The target is a type II toxin-antitoxin system RelE/ParE family toxin from Flavobacterium.

Target sequence: MNVIWAPQAKQDFWNNIDYLEAEWSEKVAQNFIDKVNATIKLLKNDNVLFIKTNYKSVYKIVITKHISLYYRIENTNLELLRFWNTFQDTEKFKL

Starting minibinder sequence: SPEEELRALKREARRIARTRGSDPEAVRRFRRALERFLVSLLDLGAEGRQAAYNAKEEILRILQ

Predicted starting complex, target first:
């Protein structure tokens, strides 16, 4: 199964890392990265419990407390759509 | 290669740090180059994502 990152998912990934480092620590940000990697591996290769959303073909899985991955499976593609943080403004990443 | 690109980014980060960001155009070019590099590593799987985070943290330490 091919993994496809939507542009917003890439931006969300870096925005969440910045949020976790600012509000918590590098250790917490590293844990988020580890959880993302484990979740993608799970969705590519294993049966998972899917949480359906109100959007057609879009599913949700919790990554860490307050951050969830929204994804879609189309044919052989795992499409990563959003890493949504319930406490953070998800405005564009800035350096 | 990603290693060569990271090495070049570190060199530029050190240059920016020495000049305290006094060349705004150089800073803008660097930010764009760093962003493209980090994004390119996300597509390379779990090792790529880890490498991207490690690279970002290393660059931030240089710029402090």

All the structures and binding outcomes described here are computed, and none has been measured.

What happens when D43W puts a tryptophan on the binder's second helix? The variant is expected to be a much weaker binder. In the starting design, Asp43 forms a salt bridge with the target's Lys10, and with tryptophan there the binder can no longer be placed reliably. The lost charge pair, the added bulk or both could be responsible. The starting design remains the parent sequence, the one each round builds on until a variant beats it.

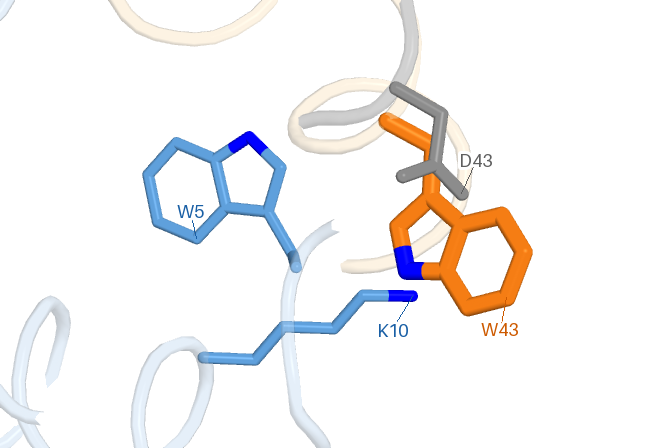
D43W laid onto the parent's pose near target Trp5 and Lys10, with the old side chain in gray, the new one in orange and target residues in blue. The close-ups each come from a single predicted structure, whose polar contacts are dashed; the text follows the consensus of the predictions, so the two can differ.

How does Y53V, on the third helix, fare? The predicted effect is strongly negative. Binder Tyr53 lies against the target's Ile17, Glu21, Ala29 and Ile33 and hydrogen bonds to Glu21. The variant has no dependable pose, plausibly because valine can neither span that surface nor supply the hydroxyl.

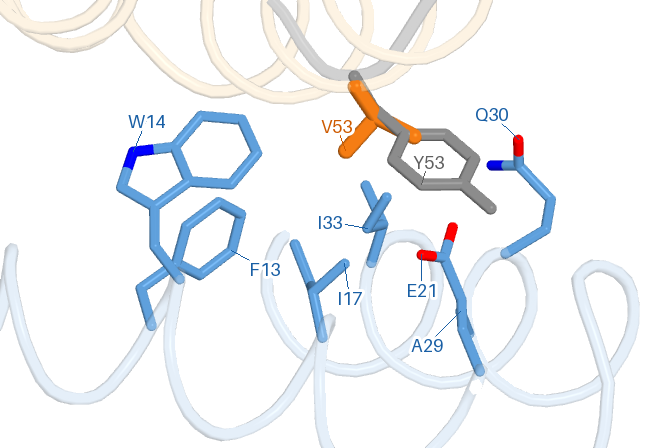
Y53V overlaid on the parent's pose, with target residues including Ile17, Glu21, Ala29 and Ile33.

What if A52G removes a methyl group next door? This change is expected to help a great deal. Binder Ala52 rests on the target's Trp14, which glycine only grazes. Elsewhere, the backbone of binder Leu38 gains a hydrogen bond to Trp14 and binder Glu57 settles against target Glu26, while binder Lys56 loses its salt bridge to target Glu21. Glycine usually costs a helix some stability, but here it may give the large indole ring room to sit better. A52G joins the parent sequence.

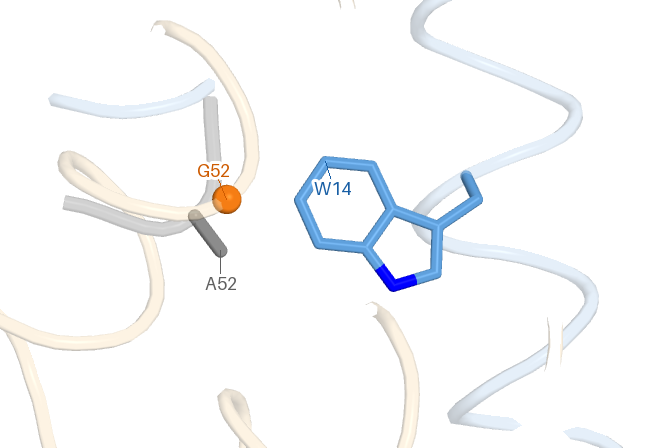
A52G beside the target's Trp14.

Where does pairing R49S with K56L lead? It gives a far poorer predicted binder. In the parent, Arg49 lies against target Trp5 and Phe13 and hydrogen bonds to Asn37, while Lys56 touches target Trp14 and pairs with Asp18. No reliable complex emerges for the variant. Serine lacks the reach of one and leucine the charge of the other, but this round cannot separate their effects.

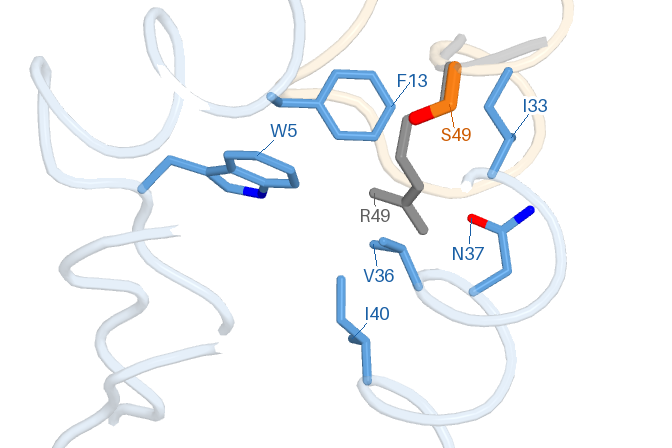
R49S laid onto the parent's pose, near target Trp5, Phe13 and Asn37.

What about two tyrosines on the second helix, V39Y and L42Y? Together they are expected to hurt badly. Binder Val39 touches the target's Lys10, and binder Leu42 nestles among Trp5, Lys10, Phe13 and Trp14. With both replaced, the binder's placement becomes uncertain, which suggests that at least one ring is too large for its spot.

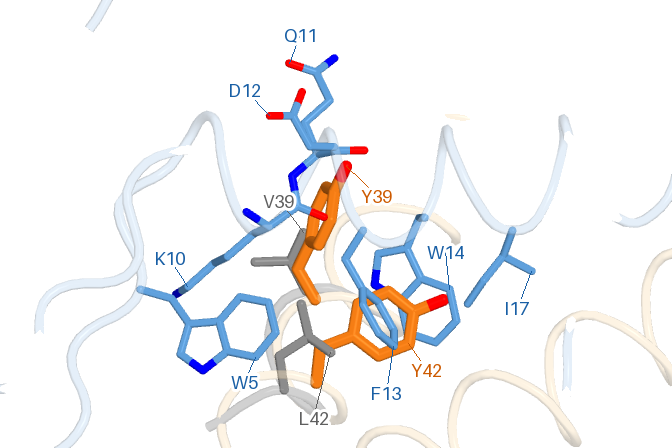
V39Y and L42Y overlaid on the parent's pose, around target Trp5, Lys10, Phe13 and Trp14.

Does shortening a leucine with L38A matter? The variant is far inferior by the score. Alanine still touches the target's Trp14, but the hydrogen bond from this position's backbone is gone. The longer side chain may help hold the ring where that bond can form.

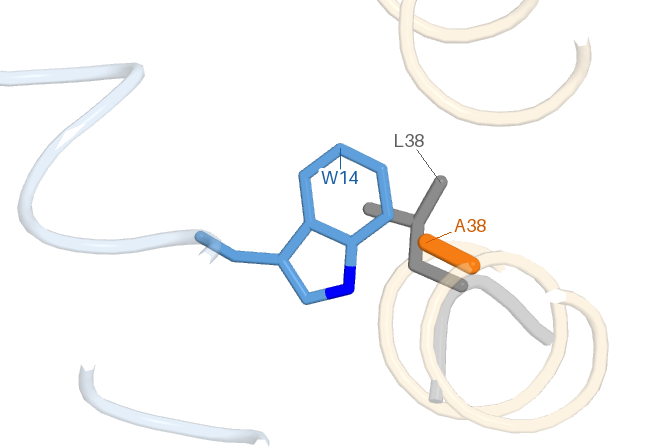
L38A next to the target's Trp14.

How do A46G and R49Y work together? Their predicted effect is sharply negative. Binder Ala46 touches target Asn37, a contact that glycine all but gives up. Tyrosine at 49 stays against the target's Trp5 and Phe13 and also meets Asn37 and Ile40, but loses arginine's hydrogen bond to Asn37. Binder Lys56 regains its bridge to target Glu21, evidently without making up the difference. Either change could be at fault.

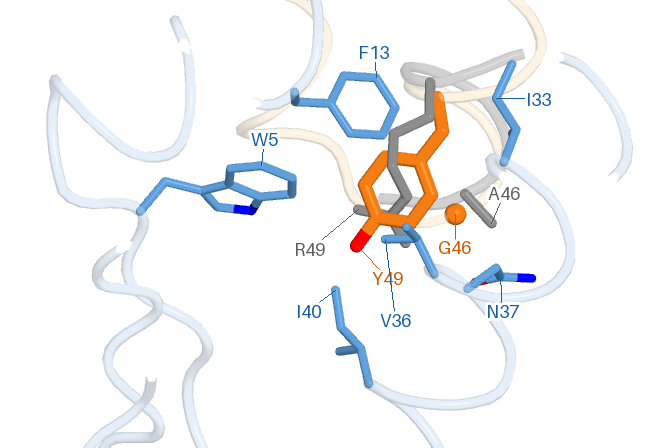
A46G and R49Y, with target residues including Trp5, Phe13, Asn37 and Ile40.

And R49W on its own? This variant is expected to be a much weaker binder. Tryptophan covers the target's Trp5, Phe13, Val36, Asn37 and Ile40, and binder Lys56 again reaches target Glu21, but the hydrogen bond to Asn37 disappears. Touching more of the target need not mean fitting it better, and a rigid ring may suit this site less well than a flexible chain.

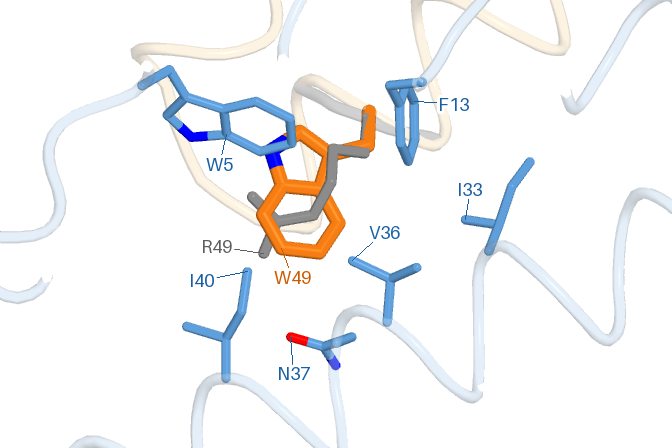
R49W among target Trp5, Phe13, Ile33, Val36, Asn37 and Ile40.

What comes of combining R49M with E57N? The result is a better predicted binder. Methionine keeps arginine's contacts with target Trp5 and Phe13, and trades the hydrogen bond for packing against Val36 and Asn37. Binder Glu57 sits close to the target's Glu21 and Glu26, all negatively charged, whereas neutral asparagine hydrogen bonds to Glu26. The backbone of binder Leu42 also gains a hydrogen bond to target Trp5, and binder Tyr53 now touches Glu26. Better nonpolar packing and less repulsion are both plausible causes, and neither change is tested alone. Both enter the parent sequence.

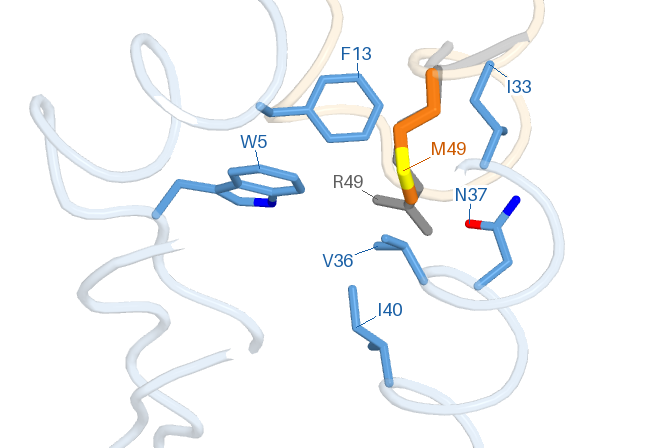
R49M, with target residues including Trp5, Phe13, Val36 and Asn37.

How does this parent respond to M49I plus Y53R? The pair is expected to hurt considerably. Isoleucine keeps target Trp5 and Phe13 but exchanges Val36 and Asn37 for Ile33. Arginine at 53 forms a salt bridge with target Glu21 and a hydrogen bond to Gln30, yet gives up tyrosine's packing against Ile17 and Ala29. Binder Asn57 also loses its bond to target Glu26. The new polar contacts seem a poor trade, though the two changes cannot be disentangled.

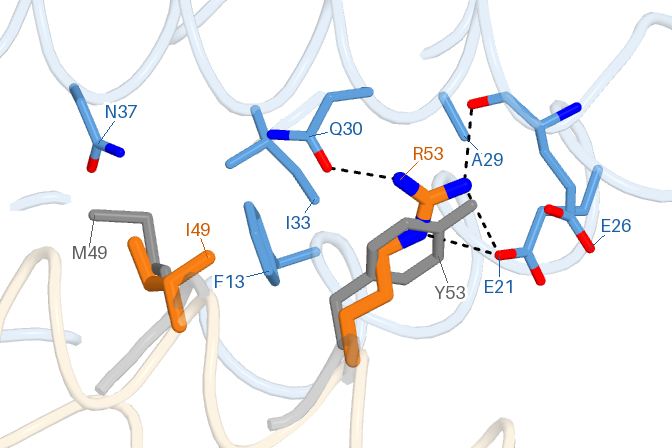
M49I and Y53R near target Phe13, Glu21, Glu26, Gln30 and Ile33.

What do two phenylalanines, L42F and Y53F, do? They make the design far inferior by the score. Both keep their predecessors' packing partners, but position 42 loses its backbone hydrogen bond to target Trp5, and position 53 loses its bonds to target Glu21 and the Glu26 backbone. Binder Asp43 also parts from target Lys10, and binder Met49 from Val36 and Asn37. The missing hydroxyl, crowding at 42 or both may explain the drop.

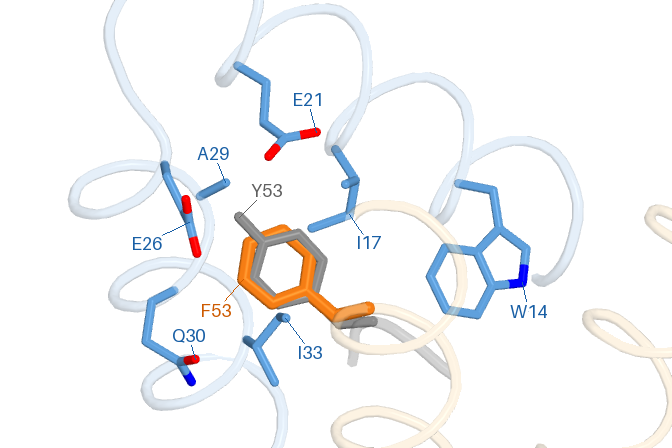
Y53F, with target residues including Ile17, Glu21, Glu26 and Ile33.

Suppose L42D comes with M49Y: what then? The predicted effect is heavily negative, and no trustworthy pose is found. Aspartate would bring a charge to the spot where leucine meets the target's Trp5, Phe13 and Trp14, which is usually costly. Tyrosine would put a ring where methionine lies along target Val36 and Asn37. Either might be enough to disturb the interface.

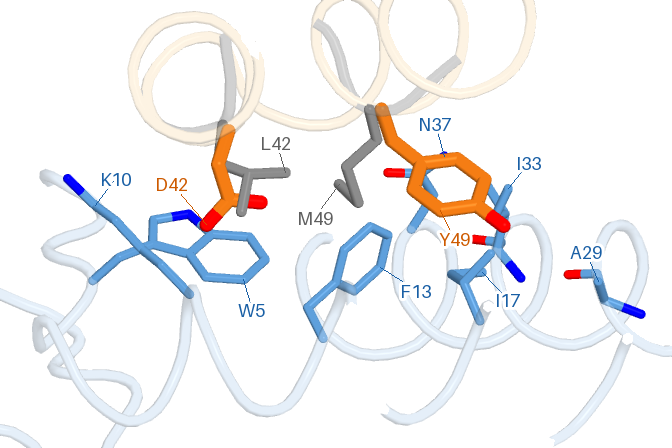
L42D and M49Y laid onto the parent's pose, near target Trp5, Lys10, Phe13 and Asn37.

How does L42Y do alongside A46I? This is a much poorer predicted binder, whose position on the target is left unresolved. In the parent, Ala46 only brushes target Asn37, while Leu42 is surrounded by the target's aromatic rings. Both changes add bulk, so crowding is a reasonable guess.

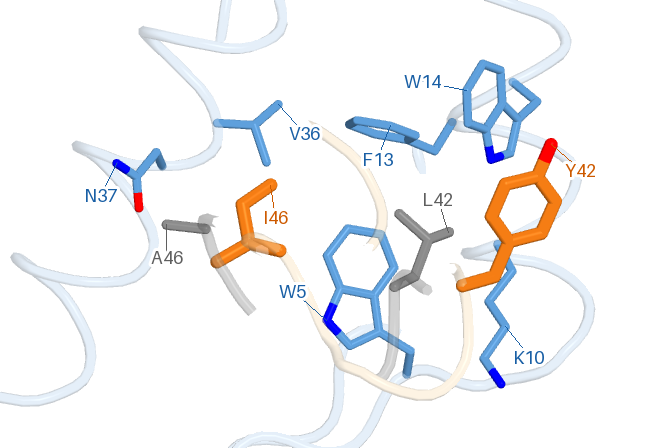
L42Y and A46I with target Trp5, Lys10, Phe13, Trp14, Val36 and Asn37.

What is the effect of enlarging position 38 with L38W? It is expected to hurt a lot. Like leucine, the tryptophan lies against the target's Trp14 and hydrogen bonds to it through the backbone, so the contacts do not explain the result.

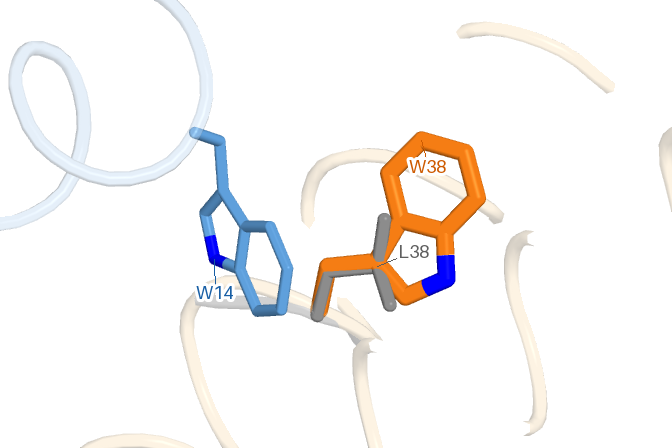
L38W beside the target's Trp14.

What does L42Y do with no other change? By itself it gives a design expected to be a far weaker binder. Leucine's snug place among target Trp5, Lys10, Phe13 and Trp14 gives way to an uncertain pose, probably because tyrosine is too large or too polar there. This change could account for both earlier rounds that include it, which leaves V39Y and A46I unjudged.

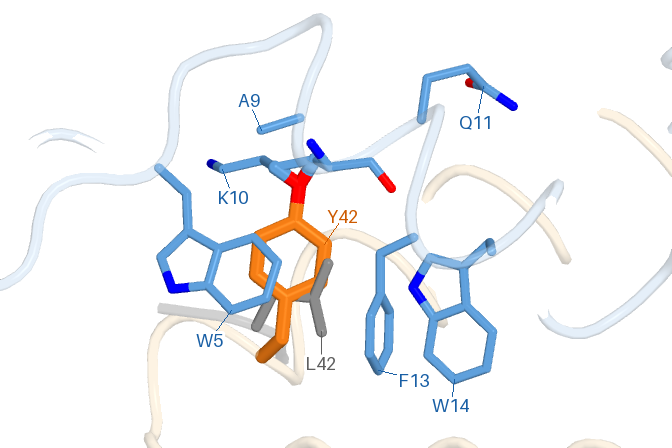
L42Y, with target residues including Trp5, Lys10, Phe13 and Trp14.

Does L38M make a difference? The predicted effect is about neutral. Methionine preserves both the packing and the backbone hydrogen bond with target Trp14, while binder Lys56 leaves that ring and gains a bridge to target Glu21. A nonpolar chain of about leucine's size appears sufficient. The parent sequence keeps Leu38.

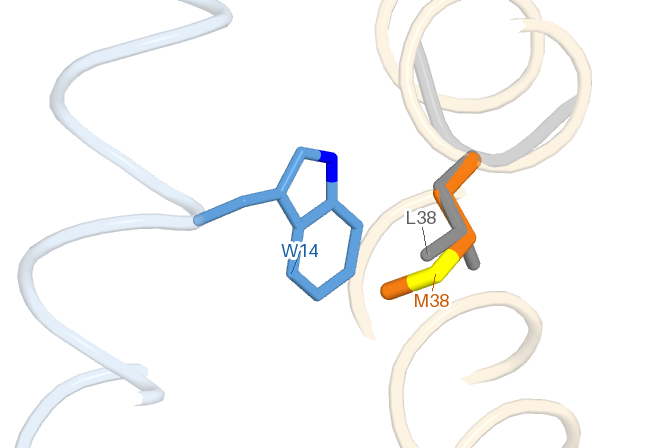
L38M next to the target's Trp14.

How does M49F compare with the parent? It is far inferior by the score. Phenylalanine adds target Ile33 and Ile40 to methionine's contacts, but two hydrogen bonds vanish elsewhere: from the backbone of binder Leu42 to target Trp5, and from binder Tyr53 to the backbone of target Glu26. The ring may nudge the binder out of its seat, which fits the poor showing of every variant with an aromatic residue here.

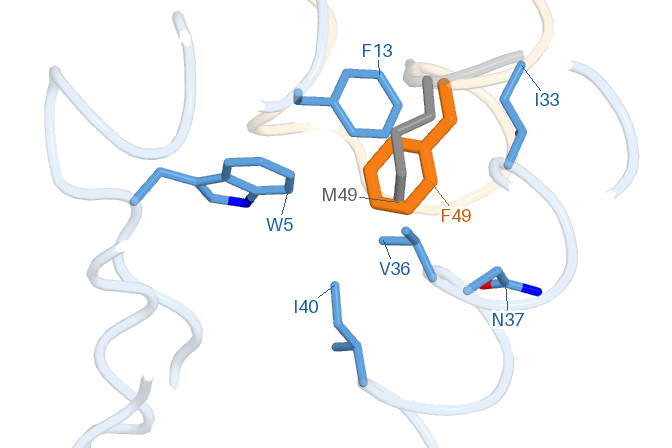
M49F among target Trp5, Phe13, Ile33, Val36, Asn37 and Ile40.

What happens when E35R reverses a charge on the second helix? The variant is expected to be a stronger binder. Binder Glu35 has no lasting contact with the target. Arginine forms a salt bridge with target Asp18, hydrogen bonds to Gln11 and Asn15, and lies against Gln11 and Trp14. Binder Lys56 also recovers its bridge to target Glu21. A long, positive side chain seems well matched to this polar, acidic patch, and E35R is kept.

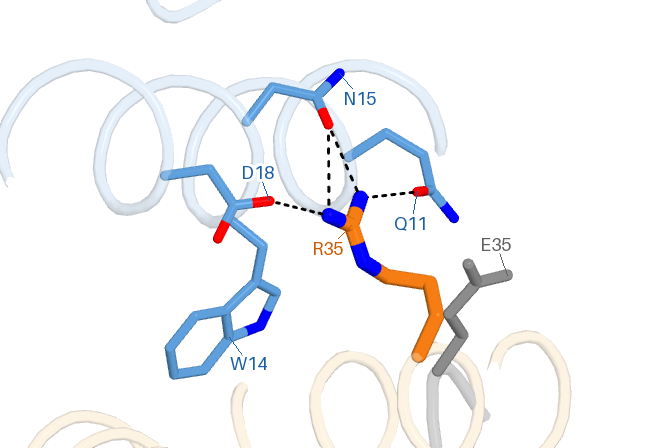
E35R with target Gln11, Trp14, Asn15 and Asp18.

The best design overall carries E35R, R49M, A52G and E57N, and is a far better predicted binder than the starting design.

Final sequence: SPEEELRALKREARRIARTRGSDPEAVRRFRRALRRFLVSLLDLGAEGMQAGYNAKNEILRILQ

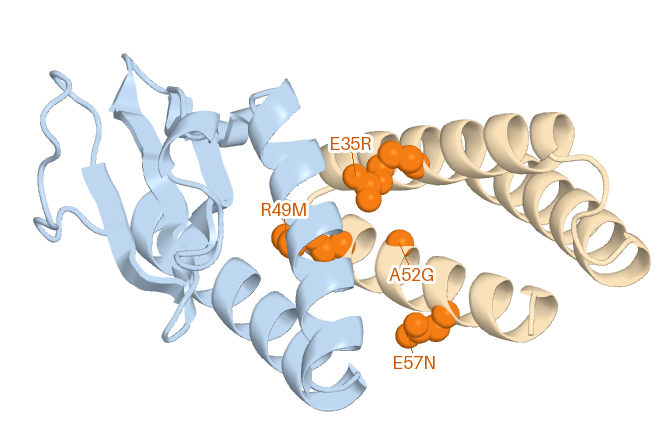
The whole final complex, with the target in pale blue, the binder in pale orange and side chains that differ from the start as orange spheres.

The predictions favor a binder that meets the target's aromatic residues, Trp5, Phe13 and Trp14, with medium-sized nonpolar side chains. That means leucine at binder position 42, leucine or methionine at 38, and a flexible chain at 49, where methionine does well in combination with Asn57. Glycine is favored over alanine at 52, apparently to leave room for target Trp14. At 53 they favor tyrosine, which combines packing against target Ile17, Ala29 and Ile33 with hydrogen bonds to Glu21 and the Glu26 backbone.

Around that core, they favor complementary charges: binder Asp43 facing target Lys10, binder Arg35 and Lys56 facing the acidic patch of Asp18 and Glu21, and neutral binder Asn57 beside target Glu26. By the same predictions, the things to avoid are aromatic rings at binder positions 38, 42, 43 and 49, short side chains at 38 and 53, and probably a charge at 42.